A methionine in a loop of the target, a fungal polyketide synthase, lay where the starting nanobody's CDR1 and CDR2 met.

Target sequence: MSAPIPVIVCGAMKGMANLVRTKMLPEYDVIYAGYNIAQSKHEVPQIISGNPPPPVSLHTQLGSNDFTVPPRAIITGGGYSEEMFQELYQDCIKACGSKENIPVPFFRASREITTRLAAEGNGPVPSSSEYPAAITERLKNKLKEAGIGPGIEGHGTGSNGEISFF

Starting nanobody: QVQLQESGGGLVQAGGSLRLSCAASGRTDWIYRMGWFRQAPGKEREFVAAVDLFSGSTYNADSVKGRFTISRDNAKNTVSLQMNSLKPEDTAVYYCAALALDSGPVDEFQYWGQGTQVTVSS

That methionine was target Met13, with each chain numbered sequentially rather than by an antibody scheme. The site also included a helix bearing Met16 and Leu19, another bearing Arg111 and Thr114, and a loop from Val125 to Ser129. All structures and effects on binding were predicted by computer, and none was measured. Each variant was built from and compared with the baseline, the best design up to that point.

The first variant had phenylalanine in place of CDR1's Asp29, which rested against target Val125 and made a backbone-to-backbone hydrogen bond with Ser127. What this mutation produced was much weaker predicted binding, and it was dropped. No reliable placement emerged for the nanobody. A bulky ring may have disturbed the backbone pairing.

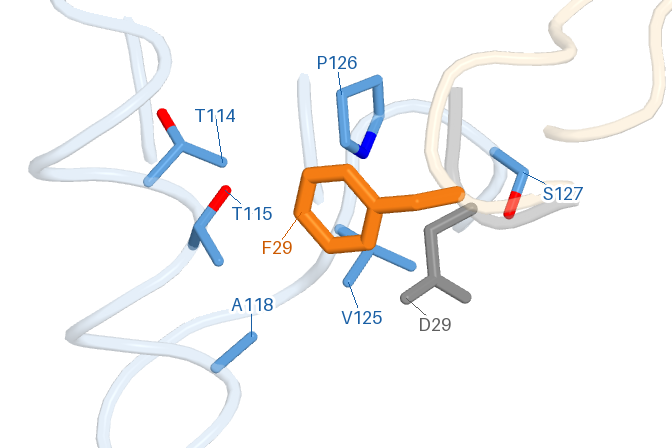
Phenylalanine in place of Asp29, overlaid on the earlier pose near target Val125 and Ser127, with the old side chain gray, the new one orange and target residues blue. The close-ups each come from a single predicted structure, whose polar contacts are dashed; a bond that most other predictions lack is treated as absent in the text.

Next came lysine in place of CDR1's Tyr32 and aspartate in place of CDR3's Gly104. The tyrosine had leaned on target Met13, and the glycine had grazed Met84. The pair was favorable for predicted binding and became the baseline. Lys32 touched both Met13 and Pro126, while Asp104 hydrogen-bonded to Ser81 and lay against Met84, despite the like charge of target Glu83 nearby. Either mutation could have supplied the gain.

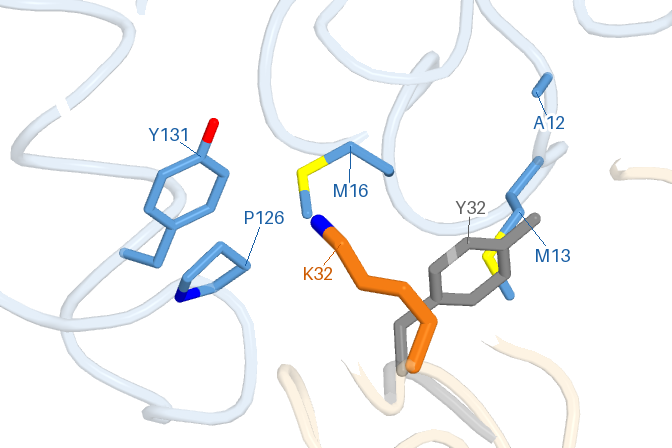
Lysine in place of Tyr32, with target Met13, Met16 and Pro126.

Another variant combined glycine in place of Asp29 with tyrosine in place of CDR2's Phe54. Asp29 now had a further backbone hydrogen bond to target Ser127, and Phe54 sat among Met13, Gly15, Met16, Leu19 and Pro132. What this variant did to modelled binding was reduce it, so the baseline stayed. Gly29 kept the Ser127 bonds but lost Val125, and Tyr54 kept the ring's contacts while adding a hydrogen bond to the Met16 backbone. The pose shifted, however: binder Trp30 and Leu101 lost contacts with target Arg111, and Lys32 left Pro126. Those losses probably outweighed the added bond.

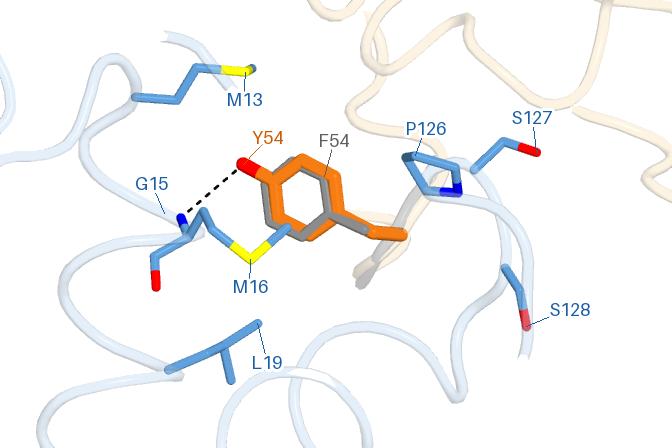
Tyrosine in place of Phe54, with target Met13, Gly15, Met16 and Leu19.

Glycine in place of Asp29, the binder's link to target Val125 and Ser127, was then tried alone. The result was far weaker predicted binding, with no dependable pose. Glycine's flexibility may have loosened CDR1. The milder loss in the preceding pair suggested that Tyr54 had partly compensated, though it was never tested alone.

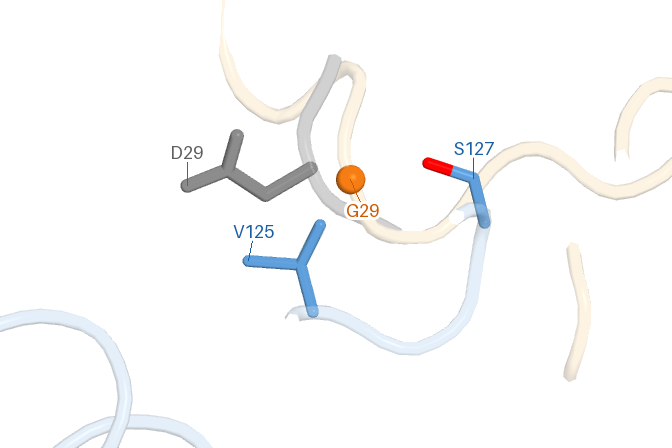
Glycine in place of Asp29, with target Val125 and Ser127.

Glycine in place of CDR3's Leu101 removed a side chain lying on target Gly79, at a position whose backbone hydrogen-bonded to Arg111. This mutation was unfavorable for computed binding and was not kept. The backbone bond survived, but the Gly79 contact disappeared, as did that between binder Lys32 and target Pro126. Leucine probably filled space that the target's glycine left open.

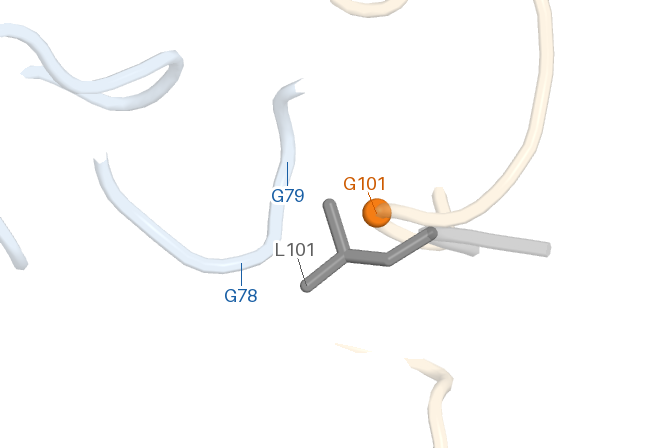
Glycine in place of Leu101, with target Gly78 and Gly79.

Further along CDR3, aspartate went in place of Pro105, which only brushed target Met84. The variant sharply reduced predicted binding and left the placement uncertain. Losing proline's rigidity, or adding a charge beside the binder's own Asp104, could have been responsible.

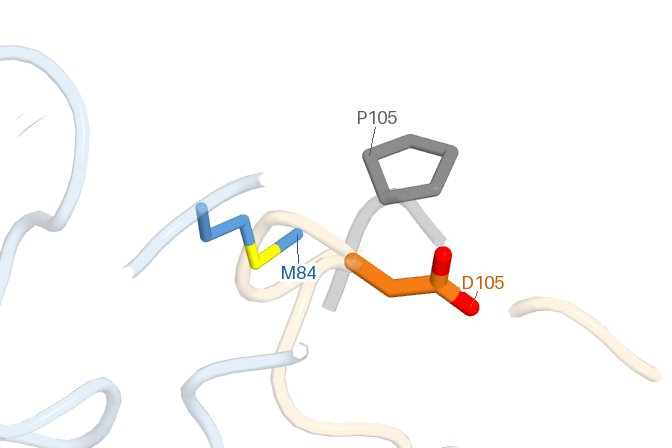
Aspartate in place of Pro105, overlaid on the earlier pose near target Met84.

In CDR2, aspartate in place of Ser55 altered a residue at the very edge of target Leu19. What it produced was much weaker modelled binding, without a trustworthy pose. A carboxylate is costly to strip of water, and it may have come too near this nonpolar patch.

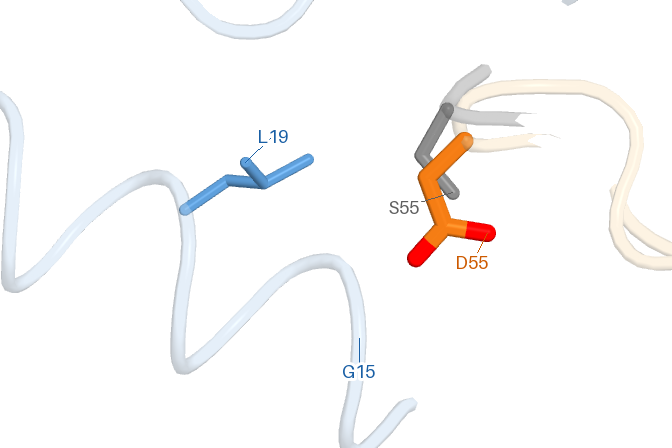
Aspartate in place of Ser55, with target Gly15 and Leu19.

Arginine in place of Ala100 changed a CDR3 position with no consistent target contact. It was strongly unfavorable for predicted binding, and no clear complex emerged. The long, positive side chain may have crowded the loop or been repelled by target Arg111.

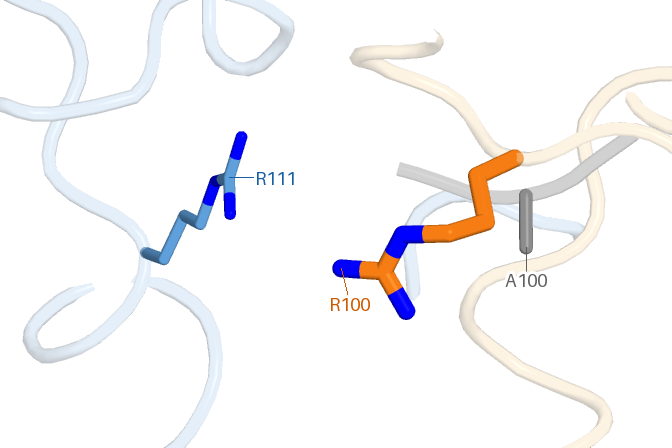
Arginine in place of Ala100, overlaid on the earlier pose near target Arg111.

Serine in place of CDR1's Ile31 replaced a residue that scarcely reached target Ser127. What this did to computed binding was reduce it greatly, leaving the pose unresolved. So faint a contact did not explain the loss, but isoleucine may have supported the loop's shape.

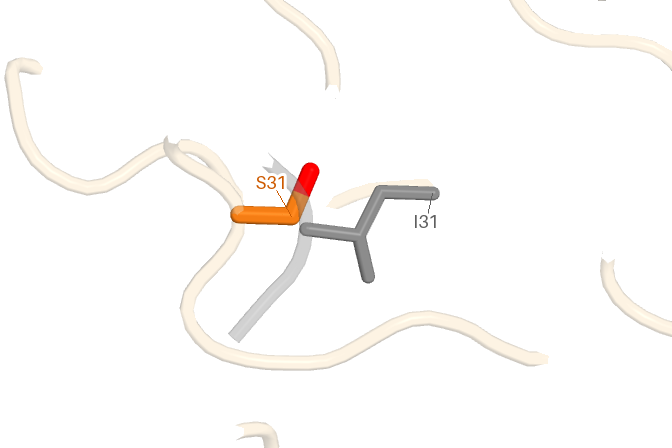
Serine in place of Ile31, with no target residue near enough to draw.

Glycine in place of Asp29 was then paired with glycine in place of Leu101, trimming the side chains that met target Val125 and Gly79. Together they produced far weaker predicted binding and no settled pose. Each had been detrimental alone, and combining them offered no rescue.

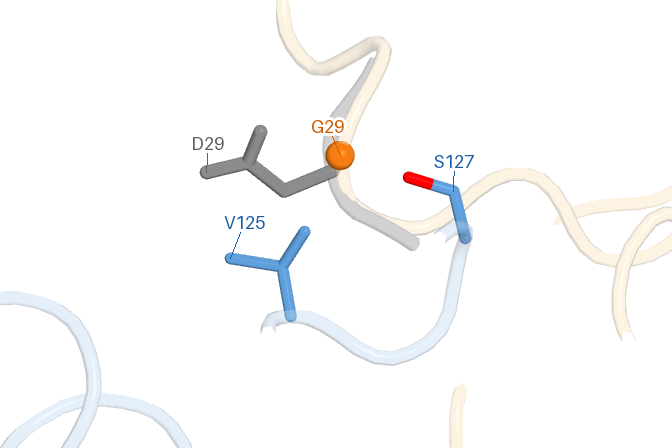
Glycine in place of Asp29, overlaid on the earlier pose near target Val125 and Ser127.

Tyrosine in place of Ile31 put a larger residue at the position that skimmed target Ser127. This was highly unfavorable for modelled binding, and the placement was unreliable. With both a small polar residue and a large aromatic one faring badly, the loop seemed to depend on isoleucine's particular fit.

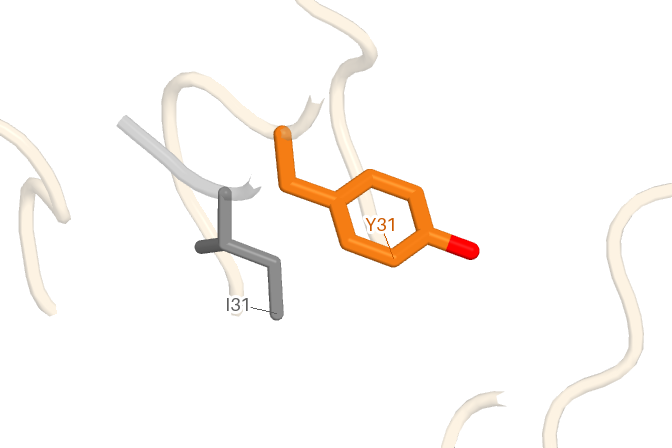
Tyrosine in place of Ile31, with no target residue within drawing range.

The next variant carried aspartate in place of CDR3's Leu99, which lay against target Met13 in the baseline. It cut predicted binding steeply and yielded no credible pose. A charged group was probably a poor partner for methionine's nonpolar side chain.

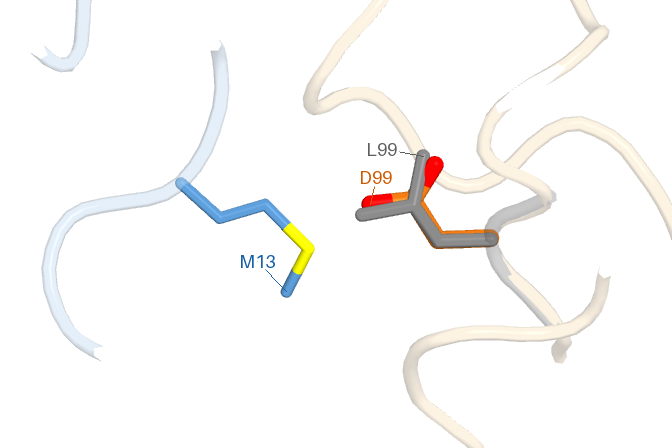
Aspartate in place of Leu99, overlaid on the earlier pose near target Met13.

Leucine in place of Asp29 was combined with tyrosine in place of Lys32, restoring the starting residue there. Asp29 had engaged target Val125 and Ser127, and Lys32 had spanned Met13 and Pro126. What the pair produced was much weaker computed binding, with the pose in doubt. The effects could not be separated, although the result matched the earlier sensitivity of position 29.

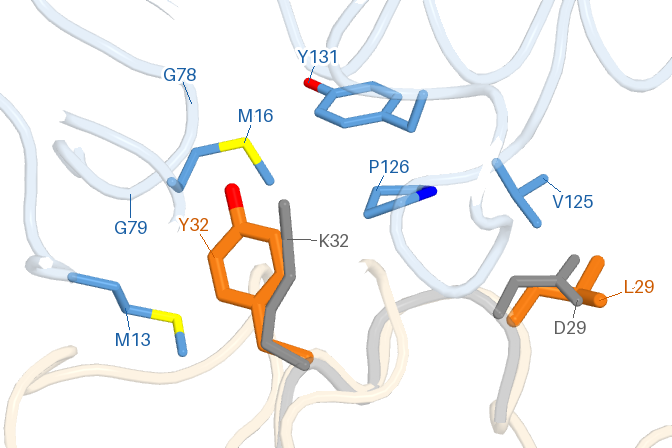
Tyrosine in place of Lys32 and leucine in place of Asp29, with target Met13, Val125 and Pro126.

Isoleucine in place of CDR2's Leu53 moved the branch point of a side chain that, in the baseline, lightly touched target Ser127 and Ser129. The mutation was very unfavorable for predicted binding, and no convincing pose remained. The contacts did not account for this, though branching nearer the backbone might have displaced the neighboring Phe54.

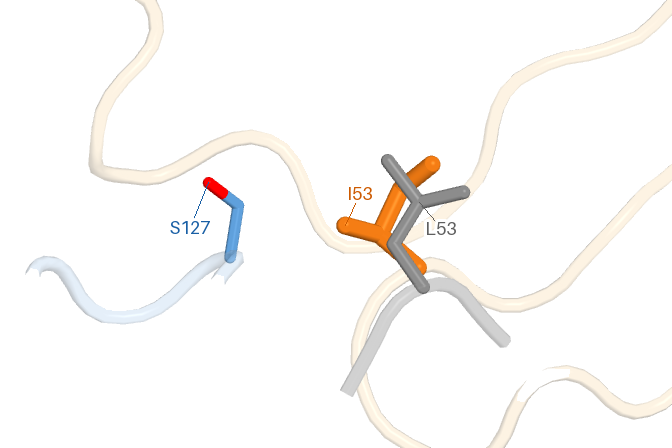
Isoleucine in place of Leu53, with target Ser127.

Glutamate in place of CDR1's Trp30 came together with tryptophan in place of Leu99. The original tryptophan had covered target Arg111, Thr114 and Pro126, and the leucine had met Met13. The variant greatly reduced modelled binding and could not be placed reliably. Glutamate could have paired with Arg111 but lacked the ring's broad surface, while Trp99 may have been too large. Neither was tested separately.

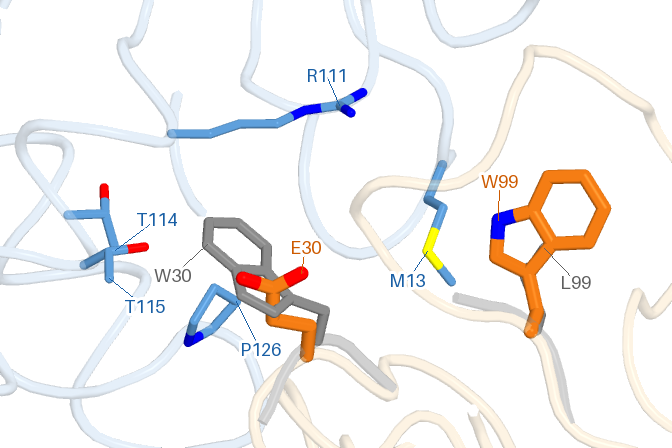
Glutamate in place of Trp30 and tryptophan in place of Leu99, overlaid on the earlier pose near target Met13, Arg111, Thr114 and Pro126.

Phenylalanine in place of Asp29 was tried again, now alongside Lys32 and Asp104, at the contact with target Val125 and Ser127. It produced far weaker predicted binding and no firm pose. As with glycine, the likely problem was that aspartate had helped position the CDR1 backbone against the target loop.

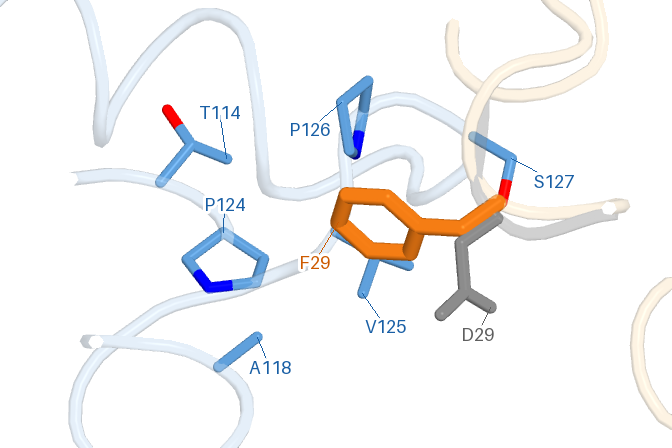
Phenylalanine in place of Asp29, overlaid on the earlier pose near target Val125, Pro126 and Ser127.

Leucine in place of Lys32 changed the binder side chain lying between target Met13 and Pro126. This mutation was strongly favorable for predicted binding and became the baseline. Leu32 kept both partners, and binder Leu101 gained a contact with target Gly78. Leucine probably suited this nonpolar spot because it bridged the two residues, which tyrosine had not, without bringing lysine's charge.

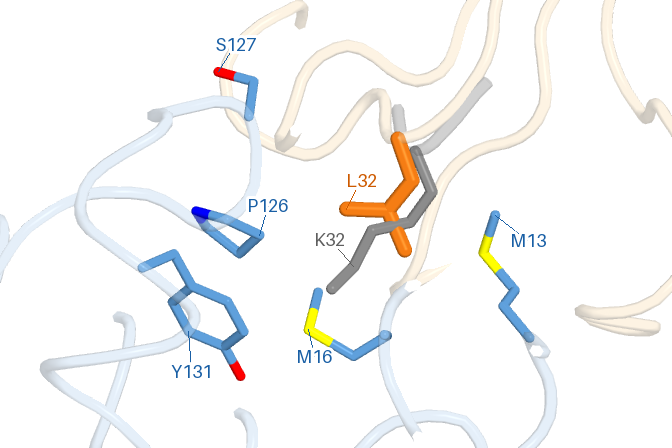
Leucine in place of Lys32, with target Met13, Met16, Pro126 and Tyr131.

That variant was the best overall, with leucine in place of Tyr32 and aspartate in place of Gly104. Its predicted binding was far better than the starting design's, although the modelled interface was only moderately certain. In this complex, binder Asp104 formed a salt bridge with target Arg111.

Final nanobody: QVQLQESGGGLVQAGGSLRLSCAASGRTDWILRMGWFRQAPGKEREFVAAVDLFSGSTYNADSVKGRFTISRDNAKNTVSLQMNSLKPEDTAVYYCAALALDSDPVDEFQYWGQGTQVTVSS

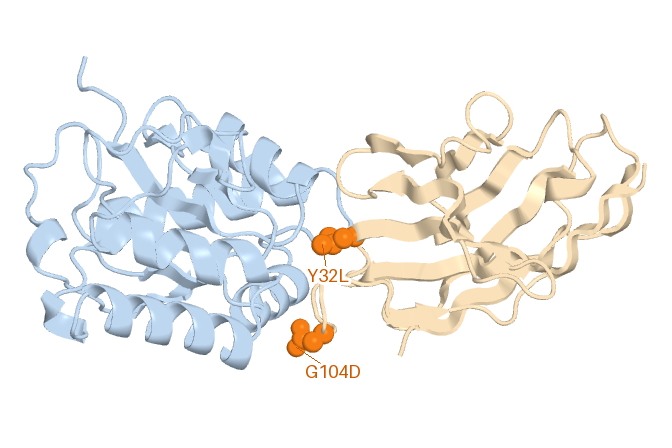
The whole final complex, with the target pale blue, the binder pale orange and side chains that differed from the start as orange spheres.

The predictions favored nonpolar coverage of target Met13 and Pro126, most clearly by a medium-sized aliphatic side chain at binder position 32. Around it, the best design kept aromatic rings at Trp30, over Arg111 and Thr114, and at Phe54, against Met16 and Leu19. Leu101 and Val106 covered target Gly78 and Gly79, and Arg33 also touched Met13. The polar anchors were Asp29, whose backbone paired with Ser127, and Asp104, whose separate contribution was never isolated. The predictions argued against replacing Asp29, trimming Leu101, or adding charge at positions 55, 99, 100 and 105. They also favored leaving Ile31 and Leu53 alone, however little those residues touched the target.